The target is the heat-shock protein Hsp20 from Campylobacterota.

Target sequence: MSKIAKEVQKVEKKIEEGVVETAQKAKEALANVASHLPFANLSHNKAKEAFTIEVDLPGVKKEDISVNIEGDYLNVTGTRFMKEETKKEDYYLLESAYGKFARSFYLPEDIDRDSIDAQYKDGRLTLSFEKIAAKKRREVSVK

Starting binder sequence: NEEEEEIEEYEELIEDFNEAFEILKELPEEEAEDVADEAMLLMMASGFPFKLTSDSERSKKVSEEFFEIRKKFNEFKNQ

Here is the predicted structure of the unmutated complex.
């Protein structure tokens, strides 16, 4: 590798490290956001261009969950019932949140609402969706 | 009280979204898009309860600020 090629490679690595550091700062601000939210797993499969939100609802029956879209929101509502044989006063410590729950997910304009799918399995609600396939650039012939 | 605490939490979220937005403007397109996608998912997951929010001036201001930061992120993609 020539001396010039080695110097170019060193500069490129330093630039790449600067981009990584800047991106990390932005992700740290977003991690602060995440720390204030109810538990949810958020993912993006870039190869499939699919997004997923997973919400853990342990102890909730599928028929007791409702997923509805109203306006710009996807609403997950339902009820977590306490076991019939257990009295609240019998606990030394009760941290589970029983009763009605409601969680709303905001739907930005670039989400394809027709792609939204909801699956509930093993106490986990999985919401999957895609972004609208927007044309980024199109050449138009001048006649 | 409980509503006041909820409003304060949303105010903190908005500050963090604004910080992320200012930083993403310094990133190359691919990295900025990744940050914007993550922010979109977090905005969705924030569960910002506009229809459950009171009519207080503070609550209305927080709602306005949330829509403004959402608008900034959406408009960034069109640069």
């Amino acid at each position: 590798m020539s001396k010039i090629a080695k110097e170019v490679q060193k500069v490129e690595k330093k630039i790449e490290e600067g981009v990584v550091e800047t991106a990390q700062k932005a992700k740290e601000a977003l991690a602060n956001v995440a720390s204030h939210l109810p538990f949810a797993n958020l993912s993006h499969n870039k190869a499939k261009e699919a997004f997923t939100i997973e919400v853990d609802l342990p102890g909730v029956k599928k028929e007791d969950i409702s997923v509805n879209i109203e306006g710009d929101y996807l609403n997950v509502t339902g009820t977590r019932f306490m076991k019939e044989e257990t009295k609240k006063e019998d606990y030394y410590l009760l941290e589970s949140a029983y009763g009605k729950f409601a969680r709303s997910f905001y739907l930005p304009e670039d989400i394809d609402r027709d792609s939204i799918d909801a699956q509930y399995k093993d106490g986990r609600l999985t919401l999957s969706f895609e972004k609208i396939a927007a044309k980024k650039r199109r050449e138009v012939s001048v006649k | 009280n409980e509503e006041e605490e909820e409003i304060e939490e949303y105010e903190e979220l908005i500050e963090d979204f604004n910080e992320a937005f200012e930083i993403l403007k310094e990133l190359p397109e691919e990295e900025a898009e990744d940050v914007a996608d993550e922010a979109m998912l977090l905005m969705m997951a924030s569960g910002f309860p506009f229809k459950l929010t009171s009519d207080s001036e503070r609550s209305k201001k927080v709602s306005e600020e949330f829509f403004e930061i959402r608008k900034k992120f959406n408009e960034f993609k069109n640069q």

All structures and binding outcomes described here were predicted computationally, not measured.

## Leu41Lys

Leu41, in the binder's second helix, packed against Leu42, Phe51 and Phe129 on the target's strands. The short version for Leu41Lys: much worse predicted binding. The mutant could not be placed on the target with confidence, probably because burying a charged amine among these hydrophobic side chains is costly.

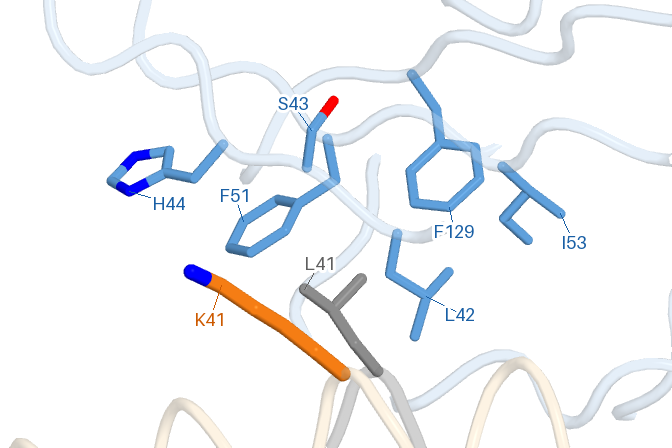
Leu41Lys near target Leu42, Phe51 and Phe129, with the old side chain gray, the new one orange and target residues blue. In every panel, a dashed line is a polar contact in that particular model; the text goes by what most predictions agree on, which may be fewer bonds.

## Met40Tyr

Next door, binder Met40 lay against target Phe51, Pro108, Ile111 and Lys131. Were the binder to take on Met40Tyr, the predicted result would be a loss of binding. Tyrosine gained a hydrogen bond to target Asp110 but gave up Phe51, and binder Phe50 left target Tyr73. The rigid ring may have fitted less well than flexible methionine.

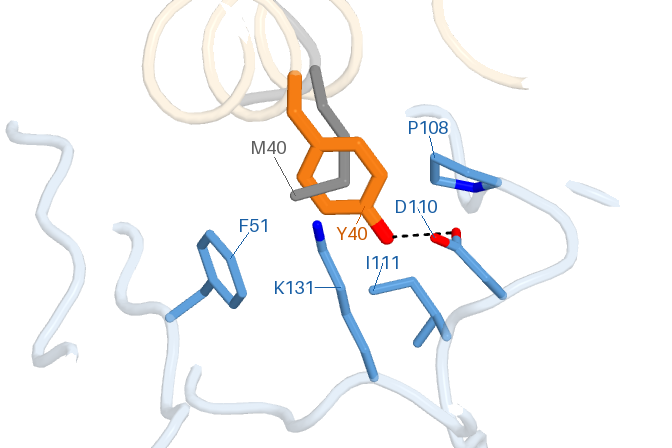
Met40Tyr with target Phe51, Pro108, Asp110, Ile111 and Lys131.

## Ser46Ile

Ser46, at the end of the binder's second helix, only grazed target Leu37. Introducing Ser46Ile raised the predicted affinity, and this mutant became the parent. Isoleucine packed against Leu37, plausibly supplying a hydrophobic surface that serine could not, although binder Met40 and Leu41 shed some contacts.

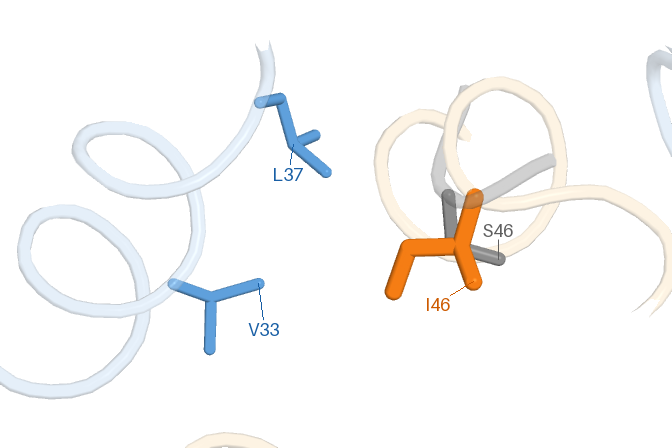
Ser46Ile beside target Val33 and Leu37.

## Ala45Arg

Binder Ala45 rested on target Leu42, its backbone hydrogen-bonded to target Arg103. Ala45Arg was a large predicted loss for binding. Arginine reached target Leu37 and bonded to the backbone of Pro38, but brought its charge close to Arg103, while binder Asp34 lost its salt bridge to target Lys27. Repulsion and bulk probably outweighed the new contacts.

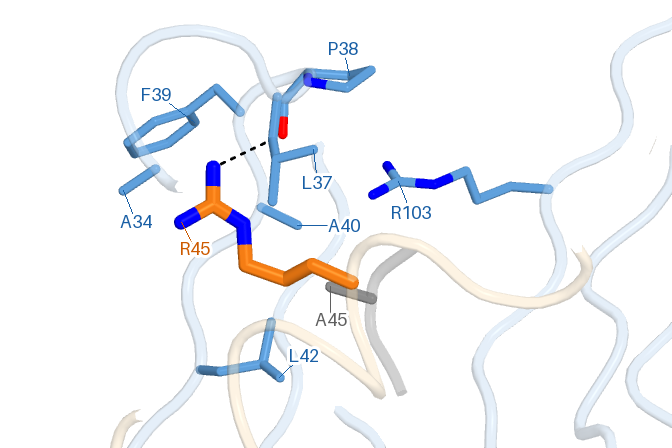
Ala45Arg among target Leu37, Pro38, Leu42 and Arg103.

## Ala39Leu

Ala39, in the binder's second helix, sat against Leu30 of the target's helix. For Ala39Leu, the short version was that binding was expected to be far worse. No reliable complex emerged, suggesting that a methyl group already filled the available space.

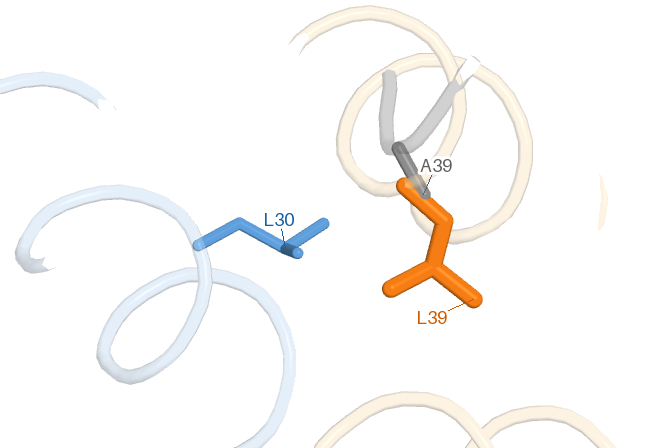
Ala39Leu beside target Leu30, with the mutant laid onto the parent's pose.

## Arg70Met

From the binder's third helix, Arg70 hydrogen-bonded to target Tyr73 and packed on Tyr106. With Arg70Met, the expected result was a large loss of binding, and the mutant's position on the target was uncertain. Methionine is long but cannot donate a side-chain hydrogen bond, so arginine's polar head may have helped anchor this helix.

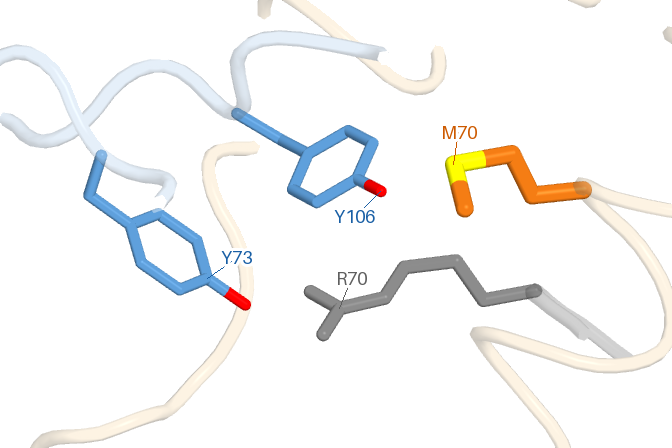
Arg70Met with target Tyr73 and Tyr106.

## Ala39Val

This mutant put valine in place of binder Ala39, the residue touching target Leu30. Introducing Ala39Val sharply lowered the predicted affinity, again without a dependable binding mode. Valine is less comfortable in a helix than leucine, but the simplest explanation covering both is that neither had room.

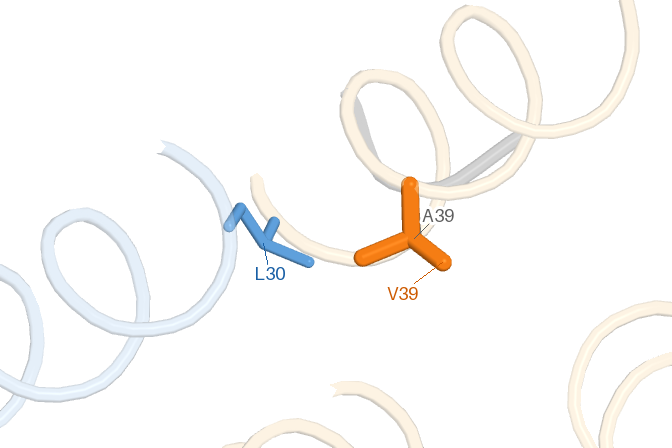
Ala39Val beside target Leu30, with the mutant laid onto the parent's pose.

## Lys77Arg

Lys77, late in the binder's third helix, formed a salt bridge with target Asp110, close to the positive Lys131. Lys77Arg was a predicted gain for binding and was carried forward. Arginine had the same neighbors, while binder Asp37 picked up target His44 and no longer crowded Asp110. The broader guanidinium group may have paired better with the carboxylate, though the contacts did not settle this.

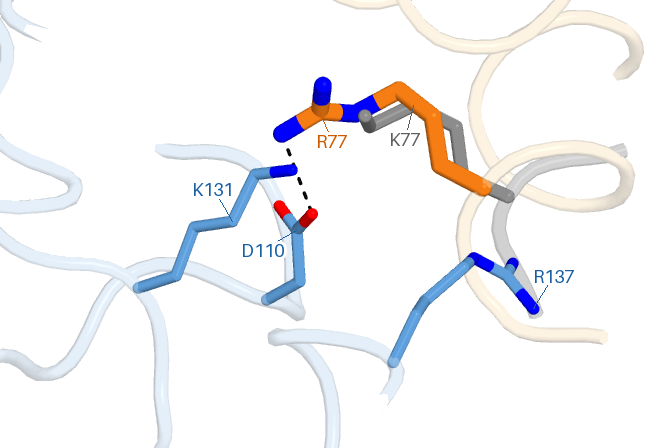
Lys77Arg near target Asp110, Lys131 and Arg137.

## Gly47Met

Gly47, in the loop after the binder's second helix, skimmed target Tyr73, Ser104, Phe105 and Tyr106. The short version for Gly47Met: a prediction of much weaker binding. Methionine packed on target Arg103, but binder Phe48 lost its backbone hydrogen bond to target Ser104. A side chain here probably kept the loop from lying close to the strand.

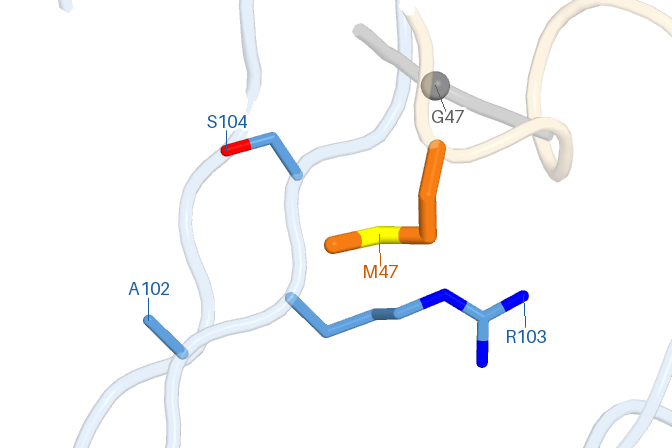
Gly47Met near target Ala102, Arg103 and Ser104, with the parent laid onto the mutant's pose.

## Asp16Asn

Asp16, in the binder's first helix, leaned on target Ala29 and Val33. Taking on Asp16Asn was predicted to leave binding about the same, and the parent was kept. Asparagine retained Ala29 and traded Val33 for a hydrogen bond to target Asn32. The negative charge seemed dispensable.

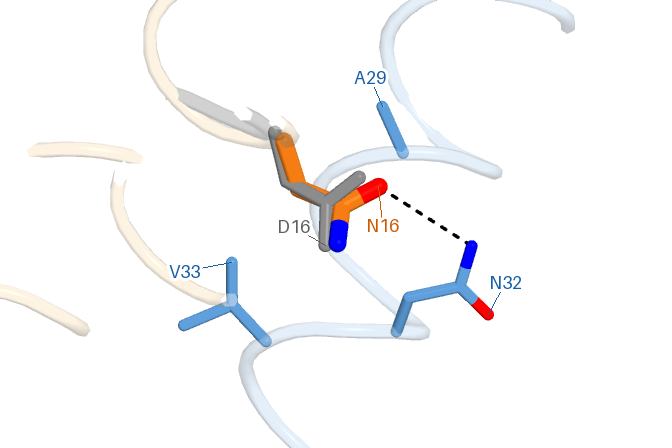
Asp16Asn with target Ala29, Asn32 and Val33.

## Ile46Ser

Binder Ile46, packed on target Leu37, was returned to serine. Introducing Ile46Ser lowered the computed affinity. Serine scarcely reached Leu37, and new contacts from binder Ala45 and Phe50 came with losses elsewhere. The reversal supported the value of a hydrophobic side chain here.

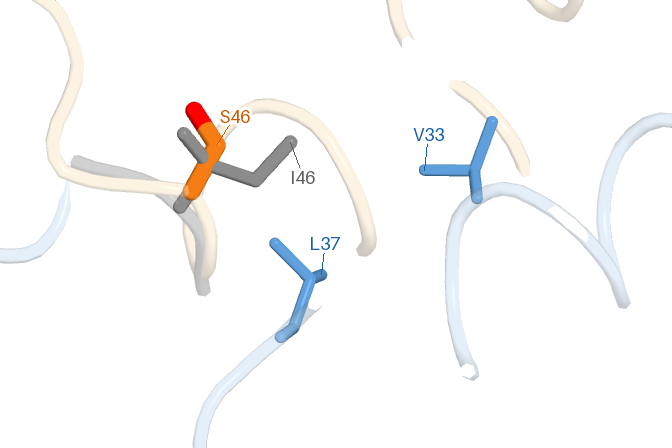
Ile46Ser beside target Val33 and Leu37.

## Arg77Pro

Binder Arg77 held the salt bridge to target Asp110, near Lys131. Arg77Pro was a predicted loss for binding. Proline made no lasting contact with the target, and binder Phe48 lost its backbone bond to target Ser104. Removing the charge pair was the likely cause, perhaps compounded by proline disturbing the helix end.

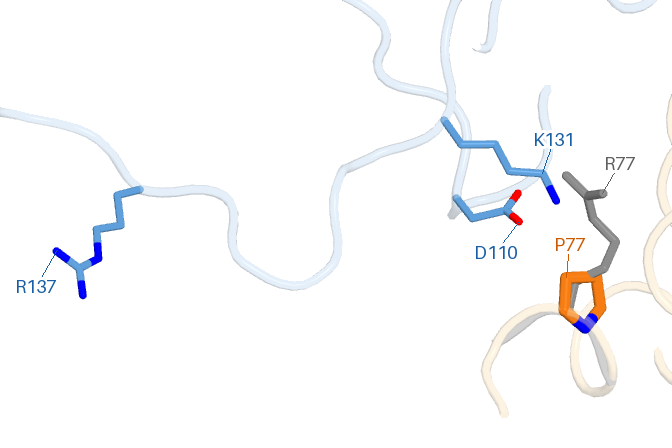
Arg77Pro near target Asp110, Lys131 and Arg137.

## Asn74Gln

Asn74, also in the binder's third helix, hydrogen-bonded to target Tyr106. In short, Asn74Gln made little difference to predicted binding, and it was not retained. The longer amide bonded instead to target Asp110 and the backbone of Glu109, while the bond from binder Phe48 to target Ser104 disappeared. Gains and losses apparently balanced.

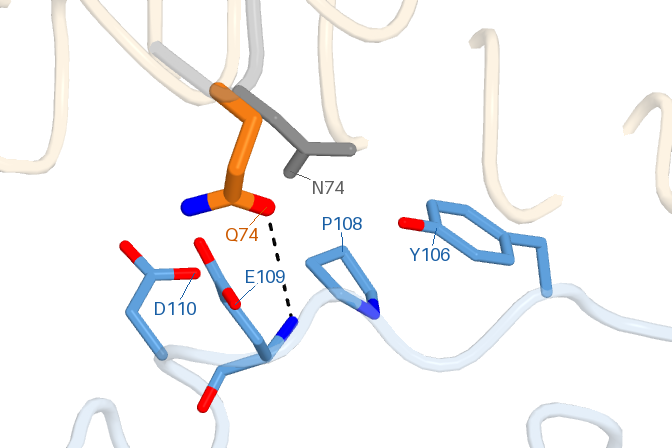
Asn74Gln with target Tyr106, Pro108, Glu109 and Asp110.

## Glu38Asp

Glu38, in the binder's second helix, formed a salt bridge with target Lys27 and packed on Leu30. With Glu38Asp, the modelled result was an improvement in binding, making this the new parent. Aspartate kept the salt bridge and let go of Leu30, while binder Leu41 gained target Ile53 and binder Met44 gained target Phe51. The shorter acid may have let the helix settle more snugly against the strands.

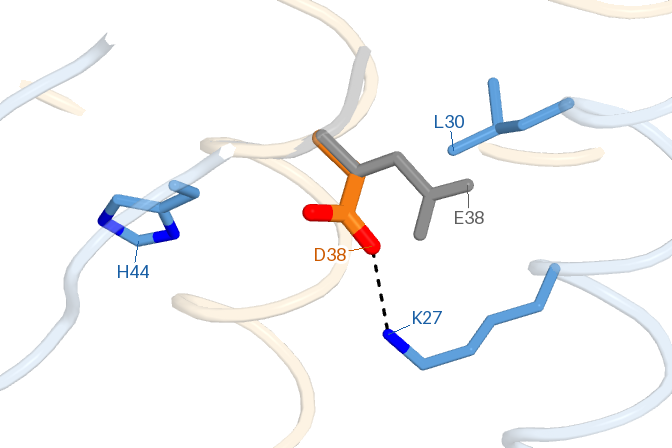
Glu38Asp with target Lys27, Leu30 and His44.

## Phe17Ile

Phe17, in the binder's first helix, covered target Leu30 and Val33. Introducing Phe17Ile greatly lowered the predicted affinity. Isoleucine reached only Val33, and binder Leu13 and Asp16 lost their hold on the target helix as packing shifted toward binder Leu24 and Leu27. The broad ring had probably helped keep the two helices aligned.

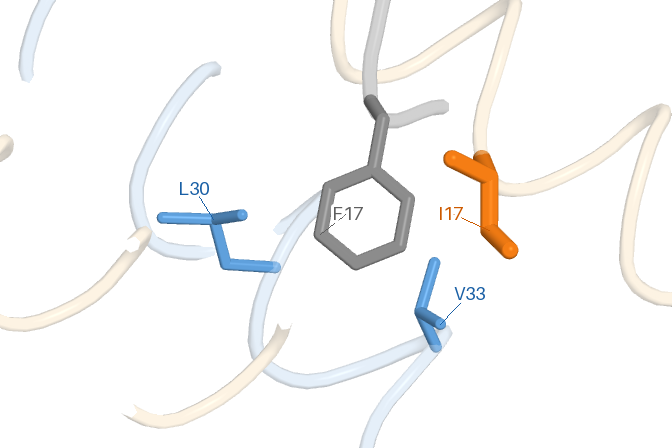
Phe17Ile against target Leu30 and Val33.

## Glu19Leu

Further along that helix, binder Glu19 touched target Ala29. Glu19Leu was binding-neutral in the prediction, so the parent stood. Leucine made the same contact and nothing more, suggesting a peripheral site with little to offer a hydrophobic residue.

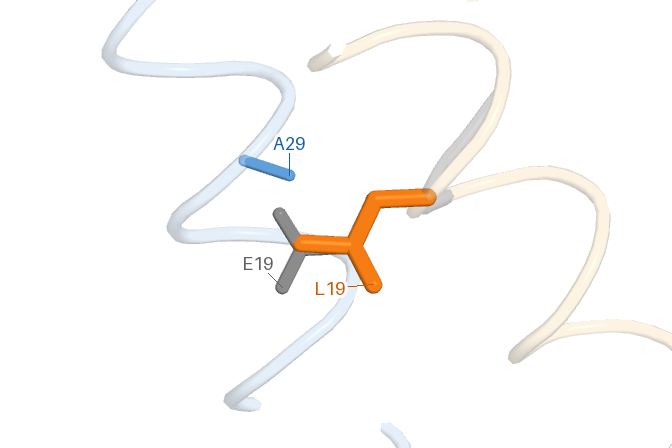
Glu19Leu beside target Ala29.

## Gly47Ile

Here isoleucine replaced binder Gly47, which lightly brushed target Tyr73 and Ser104 through Tyr106. The short version for Gly47Ile: far worse computed binding. Isoleucine packed on target Ser104, but binder Leu41, Met44 and Phe48 lost target Ile53, Phe51 and Tyr73, respectively. Like methionine, it may have been too bulky, or unable to adopt a backbone turn open to glycine.

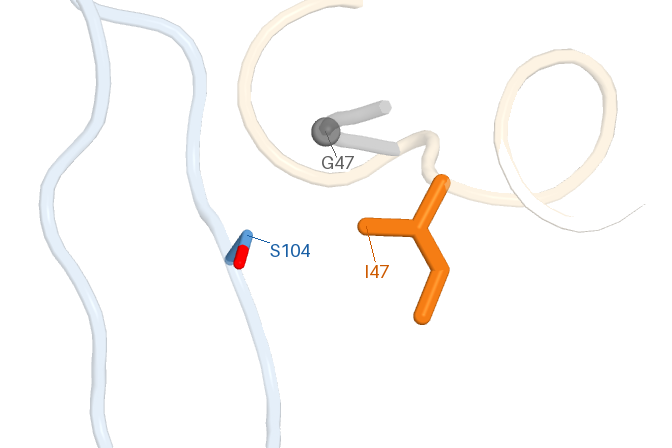
Gly47Ile at target Ser104, with the parent laid onto the mutant's pose.

## Ala20Gly

Ala20, in the binder's first helix, packed on target Leu30. Were the binder to take on Ala20Gly, a large loss of binding would be expected. Glycine made only glancing contact with target Ala26, Ala29 and Leu30, and binder Asp16 and Phe17 both left target Val33. Deleting the methyl probably opened a gap and loosened the helix.

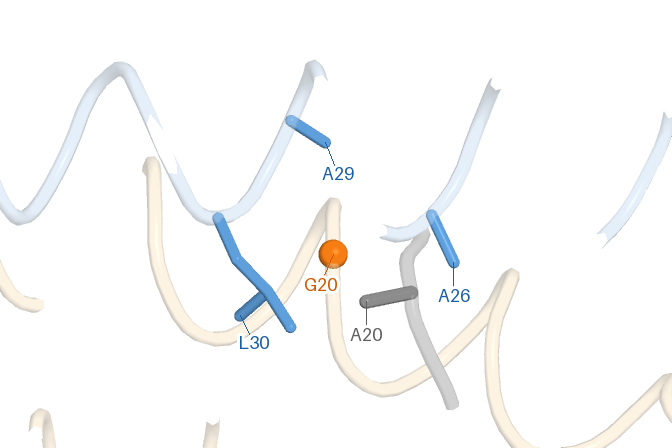
Ala20Gly facing target Ala26, Ala29 and Leu30.

## Leu42Ala

The binder's Leu42, in its second helix, nestled against target Leu30, Val33 and Ala34. Introducing Leu42Ala cut the predicted affinity substantially. Alanine hardly reached the target, and binder Leu41 and Met44 lost target Ile53 and Phe51. The resulting cavity seems to have unsettled the neighboring packing too.

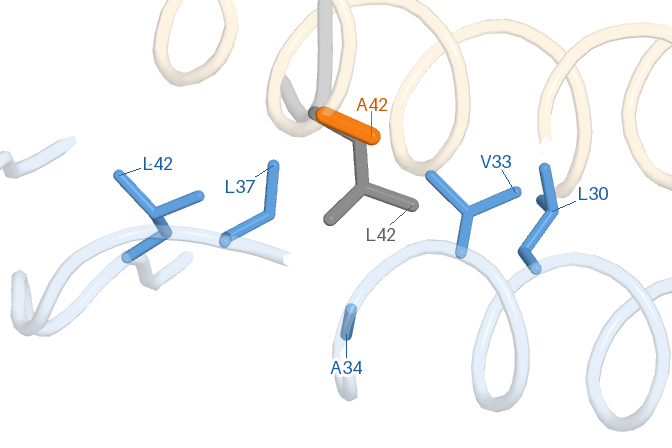
Leu42Ala among target Leu30, Val33, Ala34, Leu37 and Leu42.

## What the target wants

The best design combined Ser46Ile, Lys77Arg and Glu38Asp. It had a confidently modelled interface and was predicted to bind far better than the starting binder.

Final binder sequence: NEEEEEIEEYEELIEDFNEAFEILKELPEEEAEDVADDAMLLMMAIGFPFKLTSDSERSKKVSEEFFEIRKKFNEFRNQ

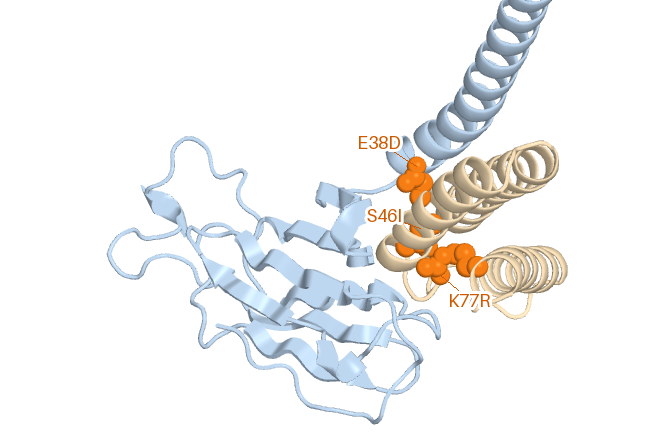
The final complex, with the target pale blue, the binder pale orange and the side chains that differ from the start as orange spheres.

The predictions favored a closely fitted hydrophobic center. Along the target's helix around Leu30 and Val33, that meant a broad ring at binder position 17, leucine at 42 and alanine at 20 and 39, with isoleucine at 46 reaching target Leu37. Against the target's strands, they favored leucine over lysine at binder position 41, methionine over tyrosine at 40, alanine at 45 and glycine at 47. Binder Met44 also packed there and made a backbone bond to target Tyr106, but was never varied.

Around this center, the predictions preferred a short acid at binder position 38 for target Lys27, arginine at 70 for target Tyr73 and Tyr106, and arginine at 77 for target Asp110. Binder positions 16, 19 and 74 each tolerated the one replacement tried. The changes most strongly disfavored were added bulk at 39 or 47, positive charge at 41 or 45, smaller side chains at 17, 20 or 42, and loss of arginine's polar head at 70.